The target is the flagellar protein FliS from Desulfofervidus auxilii.

Target sequence: MLKVYRNVQIETADRLQIVILLYEGAIEFIKKAQDCIKNKDIPAKNLYVSKAQDIILTLNDTLNMKAGGEIAQNLRRLYLFMNRYLLECSFQNNEKKLERLIKMLKRLKEAWVAIRKPKLSPSA

Starting binder: MAIAELVALVVAIIKAIEDDDDDDDEELEELIKKLMEAIREMPEQILFSGDKIARRIFRRFPAPGRGRLTSAERRILRRIRRLRRRRRRR

Structure prediction before any mutation:
């Protein structure tokens, strides 16, 4: 038994959902880091930044660099930049730059949500 | 979109963020929109299969230590378990 047609559609939706959840997690952790900066809780800020960086590295790990061509390469470049930028913003305790990163992640997440089709394919 | 245009687009996004001036975000939003339009064309080719994604996430995502998992971490791990279950079912 191989439900090739249905497996491909279901697996794609599950992969997109995982990507979306990863974006949501990164955004959540960066927001928590912002709150920690406001409260001057540097150890907690560093913890949440580390968690966000792990998620962004995980987003990079979801990319099929071989099959995804230039789009995957450009996403990888963007994710690597985000981690570098996040680390710099954290070192500077710069809430404004963290907010810019959050806005970018939200926009990218919304695009992934729009790409994800309904859970089941329509009958026709 | 041509390959050179897509690379230039990502470089422009990066520079817009790094410049750290107080310009409005309209340019950044337009650049992101163009990038995501390109992604919309081929999402299946961009992402690894579910099994590879799950394995890579388990390798990188920290196991629960002495602290509690956040709700975000629990949601991610739950989805990964579901993805691995579907793969085993064929």
């Amino acid at each position: 038994m191989l439900k090739v047609y249905r497996n491909v559609q279901i697996e794609t939706a599950d992969r997109l959902q995982i990507v979306i959840l990863l974006y949501e997690g990164a955004i959540e952790f960066i927001k928590k880091a912002q709150d920690c900066i406001k409260n001057k809780d540097i150890p907690a800020k560093n913890l949440y930044v580390s968690k966000a960086q792990d998620i962004i590295l995980t987003l990079n790990d979801t990319l099929n660099m071989k099959a995804g061509g230039e789009i995957a390469q450009n996403l990888r470049r963007l994710y690597l930049f985000m981690n570098r930028y996040l680390l710099e913003c954290s070192f500077q305790n710069n809430e404004k730059k963290l907010e810019r990163l959050i806005k970018m992640l939200k926009r990218l997440k919304e695009a992934w949500v729009a790409i994800r089709k309904p859970k089941l394919s329509p009958s026709a | 979109m041509a390959i050179a245009e897509l690379v230039a687009l990502v470089v422009a996004i990066i520079k817009a963020i790094e410049d750290d001036d107080d310009d409005d975000d309209e340019e950044l939003e337009e650049l992101i929109k163009k990038l995501m339009e390109a992604i919309r064309e081929m999402p299946e080719q961009i992402l690894f299969s579910g099994d590879k994604i799950a394995r890579r996430i388990f390798r990188r995502f920290p196991a629960p230590g002495r602290g509690r998992l956040t709700s975000a971490e629990r949601r991610i791990l739950r989805r990964i378990r579901r993805l691995r279950r579907r793969r085993r079912r064929r």

All structures and outcomes below are computed predictions, and none has been checked by experiment.

## Trial 1: I57F

After I57F, the binder was predicted to bind more loosely. In the starting design, I57 on helix 3 rested against target T58. With phenylalanine there, no reliable binding arrangement emerged, so crowding by the ring was only a possible explanation. The starting design remained the template, the best design so far.

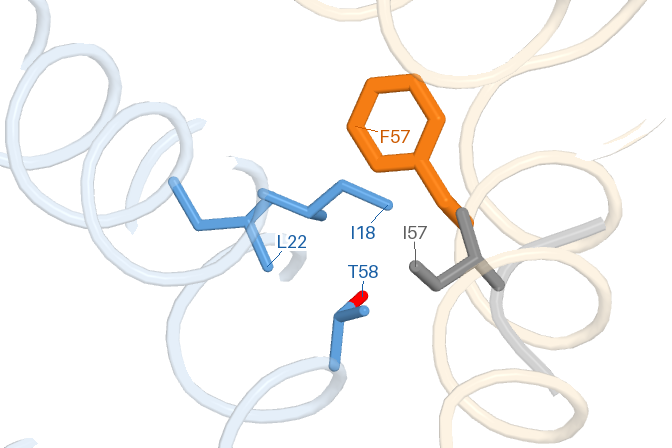
Binder mutation I57F near target I18, L22 and T58, with the old side chain in gray, the new one in orange and target residues in blue. The close-ups each come from a single predicted structure, whose polar contacts are dashed; the text goes by what most predictions agree on, which may be fewer bonds.

## Trial 2: F48Y/I80A

The modelled F48Y/I80A variant was seemingly a stronger binder, and became the template. Like phenylalanine, Y48 in the loop after helix 2 made backbone hydrogen bonds to target R15 and T62 and lay against T62, L63 and N64. Position 80 on helix 4 still only grazed target I18. Nearby, binder I57 shifted from target T58 to I18, perhaps using room freed by alanine, but neither mutation could be credited alone.

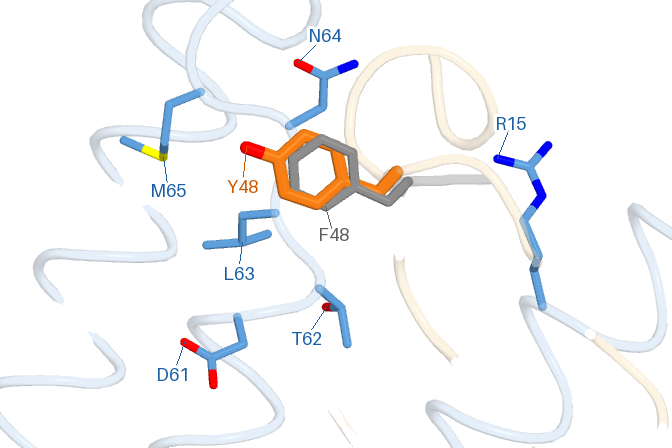
F48Y beside target R15 and the stretch from D61 to M65.

## Trial 3: E73R

The E73R form was predicted to grip the target less tightly, and was dropped. E73 on helix 4 had leaned on target F29 and formed a salt bridge with K51. Arginine lost both and put a positive charge near that lysine, probably turning attraction into repulsion.

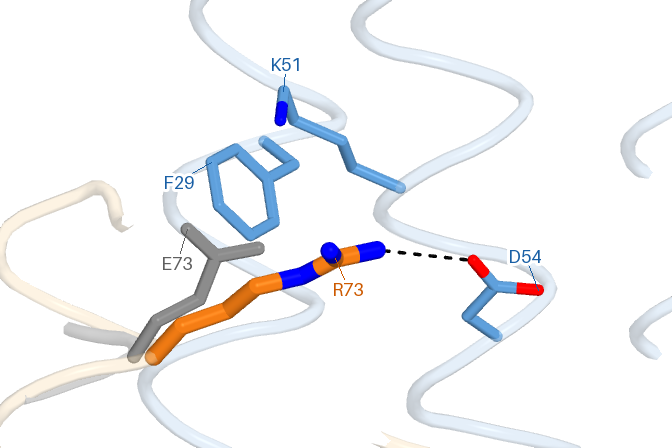
E73R with target F29, K51 and D54.

## Trial 4: L35F

Set against the template, L35F showed superior predicted binding and was carried forward. L35 on helix 2 had only brushed target L78, whereas phenylalanine settled against N74 and L75. Binder A38 and I39 also gained contact with target I71 and I115, respectively. The larger ring probably filled space that leucine had left open.

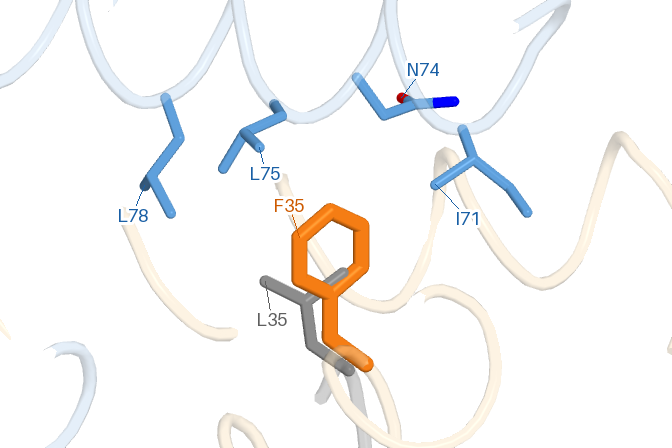
L35F among target I71, N74, L75 and L78.

## Trial 5: I13N/R68I/R75A

In silico, I13N/R68I/R75A sharply lowered the predicted affinity, and the template stood. On helix 1, N13 replaced glancing contact with target L78 and M104 with a hydrogen bond to R100. Loop residue 68 and helix 4 residue 75 remained marginal to the interface. Binder L6 lost target I71 as contacts along helix 1 rearranged, so a polar residue at 13 may have unsettled that helix, though the mutations were not separated.

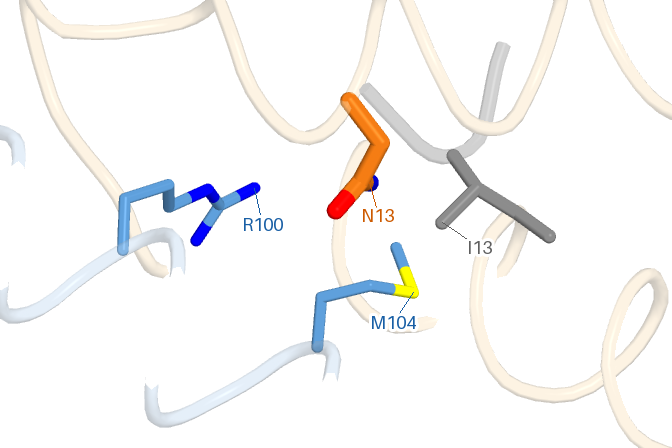
I13N near target R100 and M104, with the old binder laid onto the new pose.

## Trial 6: A72S

After A72S, the binder was expected to bind about as before, so the template was kept. A72 on helix 4 had skimmed target G25 and E28, and serine added a hydrogen bond to E28. Such a bond may gain little when water can satisfy the same groups.

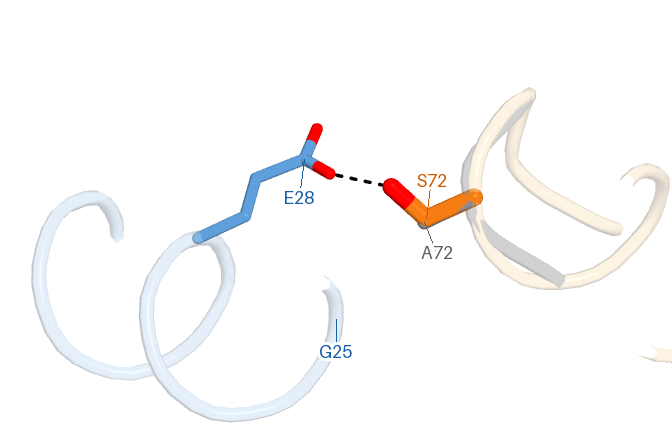
A72S facing target G25 and E28.

## Trial 7: I3E/Y48L/R79F

Modelled with the target, I3E/Y48L/R79F appeared to be a stronger binder and became the template. On helix 4, F79 gave up arginine's salt bridge to target D14 but lay across D14, Q17, I18 and L21, a partly nonpolar surface plausibly suited to a ring. L48 preserved tyrosine's contacts, showing that these needed no aromatic side chain. E3 on helix 1 still touched target E70, despite their like charges. Which mutation supplied the gain was unresolved.

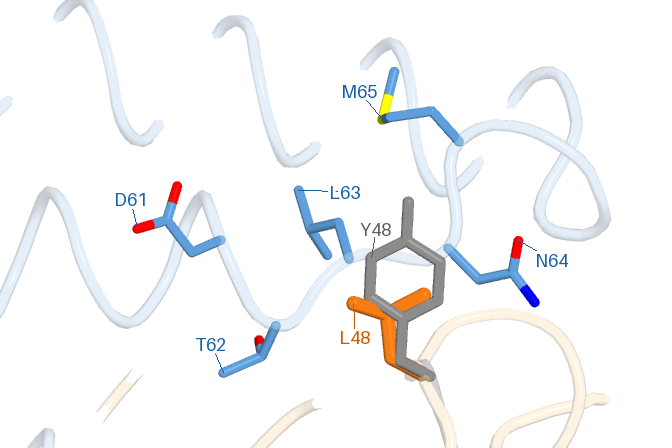
Y48L alongside target D61, T62, L63, N64 and M65.

## Trial 8: D20P/G50T

The D20P/G50T form gripped about as tightly in the model, and was not adopted. In the loop after helix 1, proline exchanged a faint contact with target K97 for packing against R100. On helix 3, where glycine had hardly met the target, T50 hydrogen-bonded to E11 and touched D14 and R15. These added contacts did not translate into a predicted gain.

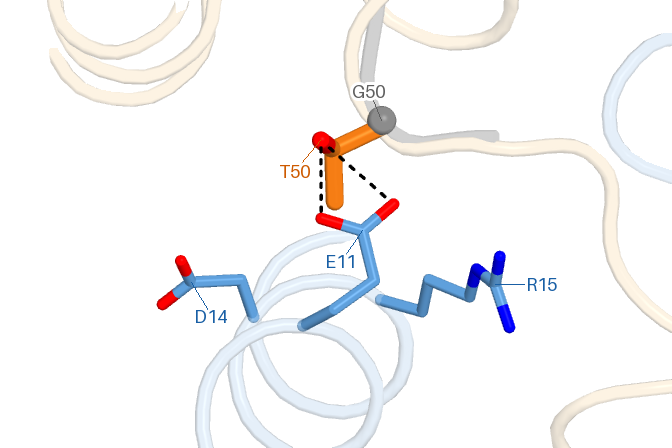
G50T next to target E11, D14 and R15.

## Trial 9: V7A/L83R

Compared with the template, V7A/L83R had inferior predicted binding and was discarded. Position 7 on helix 1 only skirted target N74 and R77 with either side chain. On helix 4, R83 formed a salt bridge with target D14 but lost leucine's contact with I18, making that lost nonpolar packing the likelier cause.

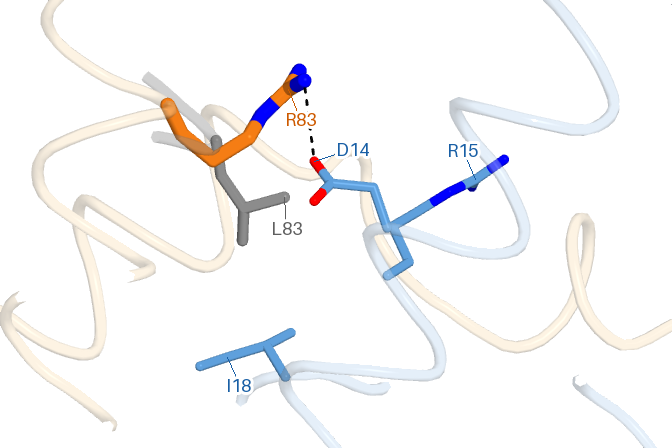
L83R with target D14, R15 and I18.

## Trial 10: V7A/V10A

In silico, V7A/V10A left the expected affinity roughly unchanged, and the template stayed. A7 remained peripheral, while A10 kept valine's contact with target N74 and added L78. Binder I14 also reached target R77 and L78, suggesting that helix 1 could settle to compensate for smaller side chains.

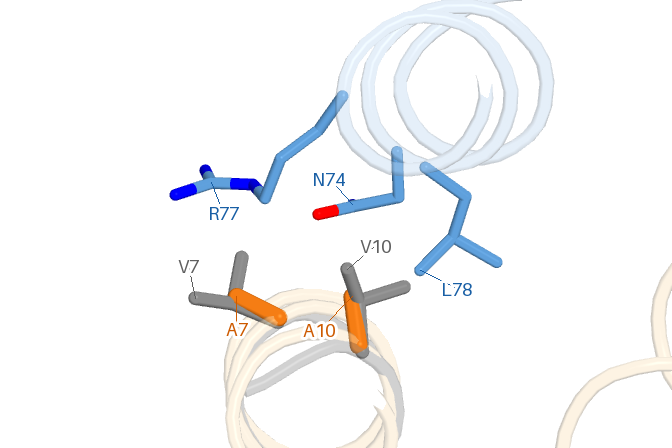
V7A and V10A opposite target N74, R77 and L78.

## Trial 11: E44A/I57M

After E44A/I57M, the binder was predicted to bind more loosely, so neither mutation was kept. Loop residue 44 lost its backbone hydrogen bond to target R15 and touched L16 instead, while M57 met target I18 as isoleucine had. Binder A38 lost target I71, and binder I39 and P43 lost I115. A shift around the end of helix 2 may have been responsible.

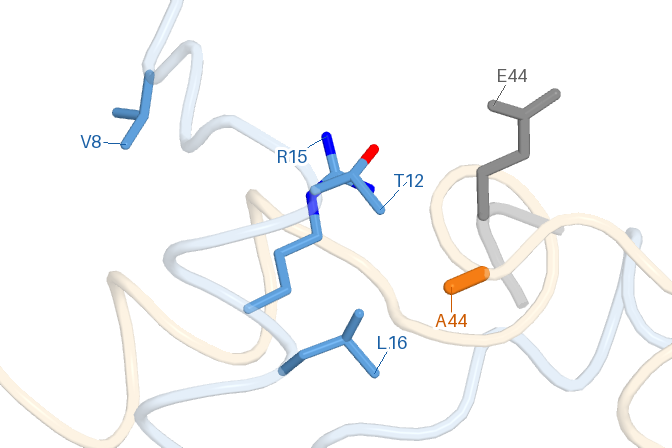
E44A near target V8, T12, R15 and L16.

## Trial 12: I39T/R40Y

The modelled I39T/R40Y variant looked like a much weaker binder and was rejected. On helix 2, I39 had nestled among target I71, W112 and I115, with R40 also against I115. The variant yielded no trustworthy pose, so its contacts could not be read. A smaller, polar threonine would plausibly suit that hydrophobic pocket poorly, but tyrosine may also have contributed.

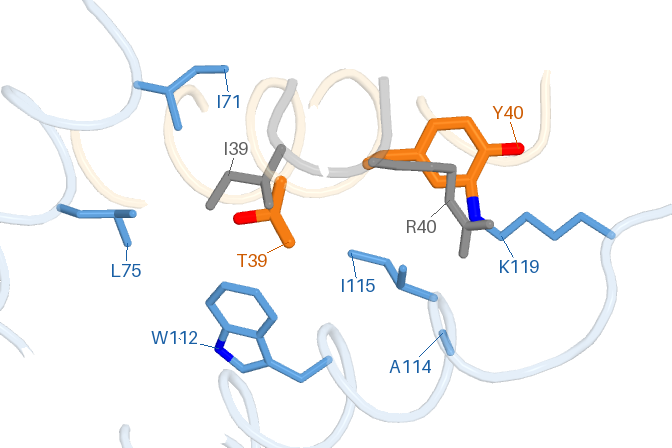
I39T and R40Y with target I71, L75, W112, A114, I115 and K119.

## Trial 13: L83R

The L83R form was predicted to hold the target less tightly, leaving the template in place. Arginine again gained a salt bridge to target D14 and gave up I18. This mutation alone was therefore enough for a loss, supporting the inference that covering I18 was worth more here than pairing charges.

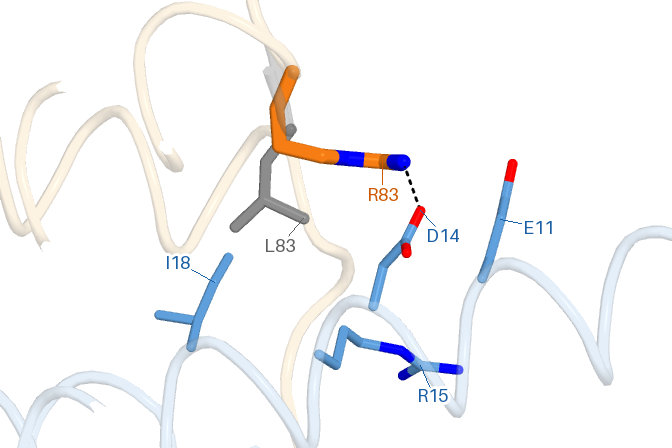
L83R beside target E11, D14, R15 and I18.

## Trial 14: A38L/G50T/R90Q

Against the template, the computed binding of A38L/G50T/R90Q was inferior, and it was set aside. T50 repeated its hydrogen bonding to target E11, and the binder's terminal residue 90 made no lasting contact in either form. L38 on helix 2, though larger than alanine, made less contact with target I71, and binder L47 lost its backbone bond to target R15. Since G50T had been tolerated alongside D20P, A38L was the likelier, though unproven, cause.

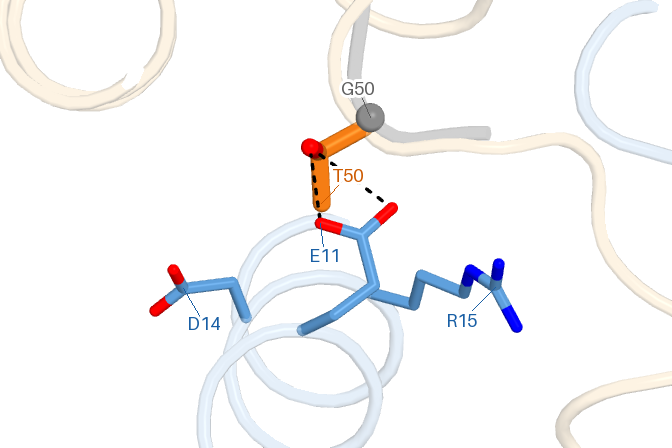
G50T facing target E11, D14 and R15.

## Trial 15: I39K/E44R/F79M

In silico, I39K/E44R/F79M greatly reduced the predicted affinity and was not retained. K39 no longer engaged target I71, W112 or I115. R44 traded the backbone bond to target R15 for contact with T12, while M79 touched the same residues as phenylalanine. Together with trial 12, this suggested that position 39 needed a hydrophobic side chain, although neither trial changed it alone.

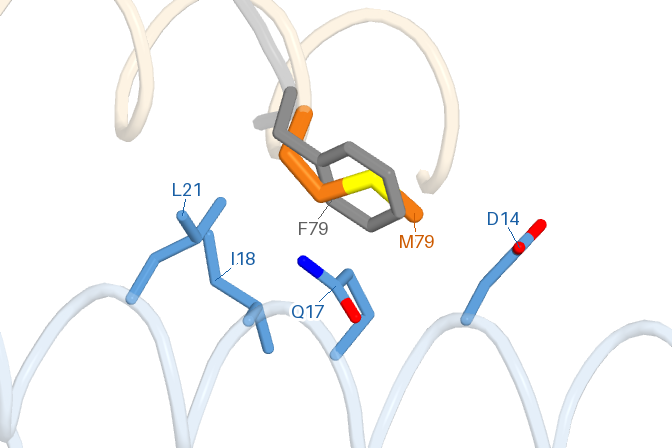
F79M against target D14, Q17, I18 and L21.

## Trial 16: M42Q/I46R/E73R

After M42Q/I46R/E73R, the binder was predicted to bind far more loosely, and the template held. In the loop, Q42 gained contact with target I71, but R46 lost it and moved its backbone bond from target N64 to G68. Binder M36 also slipped off target L108 and W112. R73 again put a like charge near target K51, and the loop mutations probably compounded that known liability.

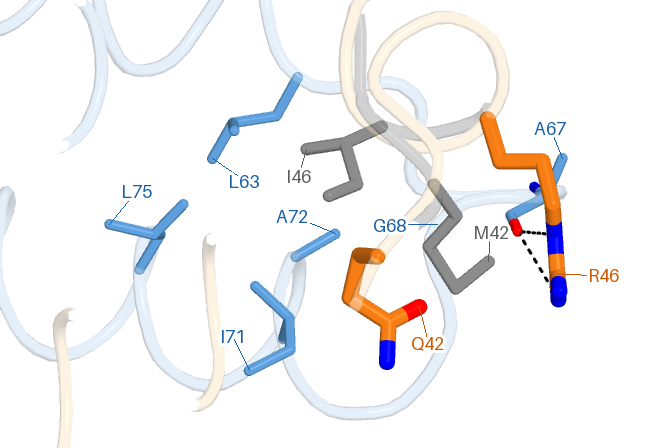
M42Q and I46R near target L63, A67, G68, I71, A72 and L75.

## Trial 17: E73A

The modelled E73A variant was seemingly a weaker binder and was passed over. Alanine lost the salt bridge to target K51 and scarcely reached F29. Since removing the charge hurt, as reversing it had, glutamate appeared to contribute something of its own beyond avoiding repulsion.

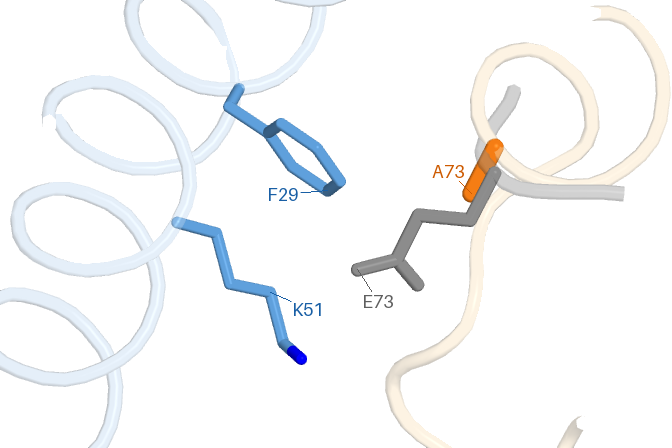
E73A with target F29 and K51.

## Trial 18: L6V/R60E

The L6V/R60E form had a far weaker predicted grip and was abandoned. R60 on helix 3 had lain along target D54, L57 and T58, hydrogen-bonding to T58 and forming a salt bridge with D61. Glutamate lost these and set a negative charge beside D61. On helix 1, the shorter V6 lost target E70 and I71. Either change could have been costly.

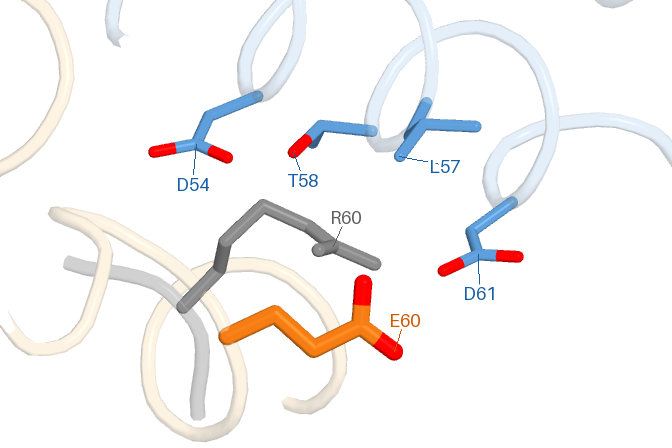
R60E near target D54, L57, T58 and D61.

## Trial 19: I32F/L47Q/R75N

Set beside the template, I32F/L47Q/R75N showed inferior predicted binding and was not taken up. F32 on helix 2 kept isoleucine's contacts with target M104, R107 and L108, and position 75 stayed marginal. In the loop, Q47 retained target V19 and hydrogen-bonded to T62, but lost leucine's contacts with R15 and W112. A polar amide in this largely hydrophobic site was the most plausible cause.

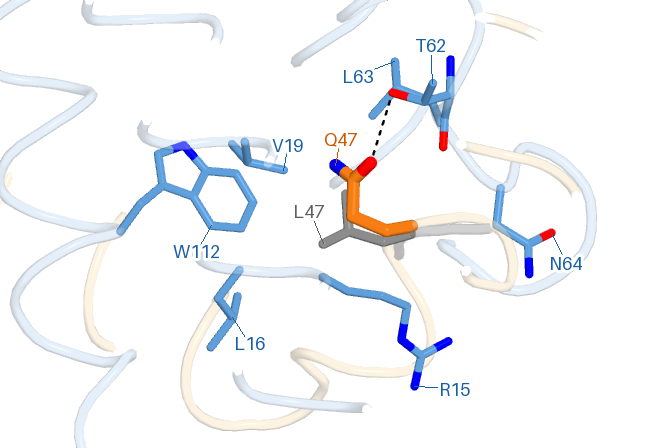
L47Q among target R15, L16, V19, T62, L63, N64 and W112.

## The resulting design

The best design was the template from trial 7, carrying I3E/L35F/F48L/R79F/I80A. It was predicted to bind far better than the start, with a confidently modelled interface.

Final binder: MAEAELVALVVAIIKAIEDDDDDDDEELEELIKKFMEAIREMPEQILLSGDKIARRIFRRFPAPGRGRLTSAERRILRFARRLRRRRRRR

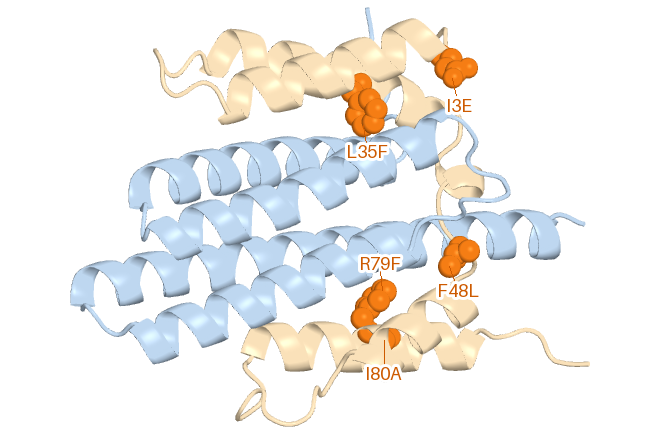
The whole final complex, with the target in pale blue, the binder in pale orange and side chains that differ from the start as orange spheres.

## What FliS wants from a binder

The predictions favor hydrophobic side chains on helix 2 and the following loop. Phenylalanine at binder position 35, against target N74 and L75, was the only gain traced to a single mutation. Binder M36, I39, I46 and L47 together covered target V19, I71, L108, W112 and I115, and every variant with a polar residue at 39, 46 or 47 fared worse, though always alongside other mutations. The loop's backbone bonds to target R15, T62 and N64 appear worth preserving, while position 48 accepted aromatic or aliphatic side chains.

Around target I18 and L21, the models favor nonpolar cover from binder I57, F79 and L83. They also favor an acid at binder 73, opposite target K51, and probably a base at 60, opposite target D61. Avoid reversing those charges, placing phenylalanine at 57 or trading L83's packing for a salt bridge. Extra hydrogen bonds from positions 50 and 72 brought no evident predicted benefit.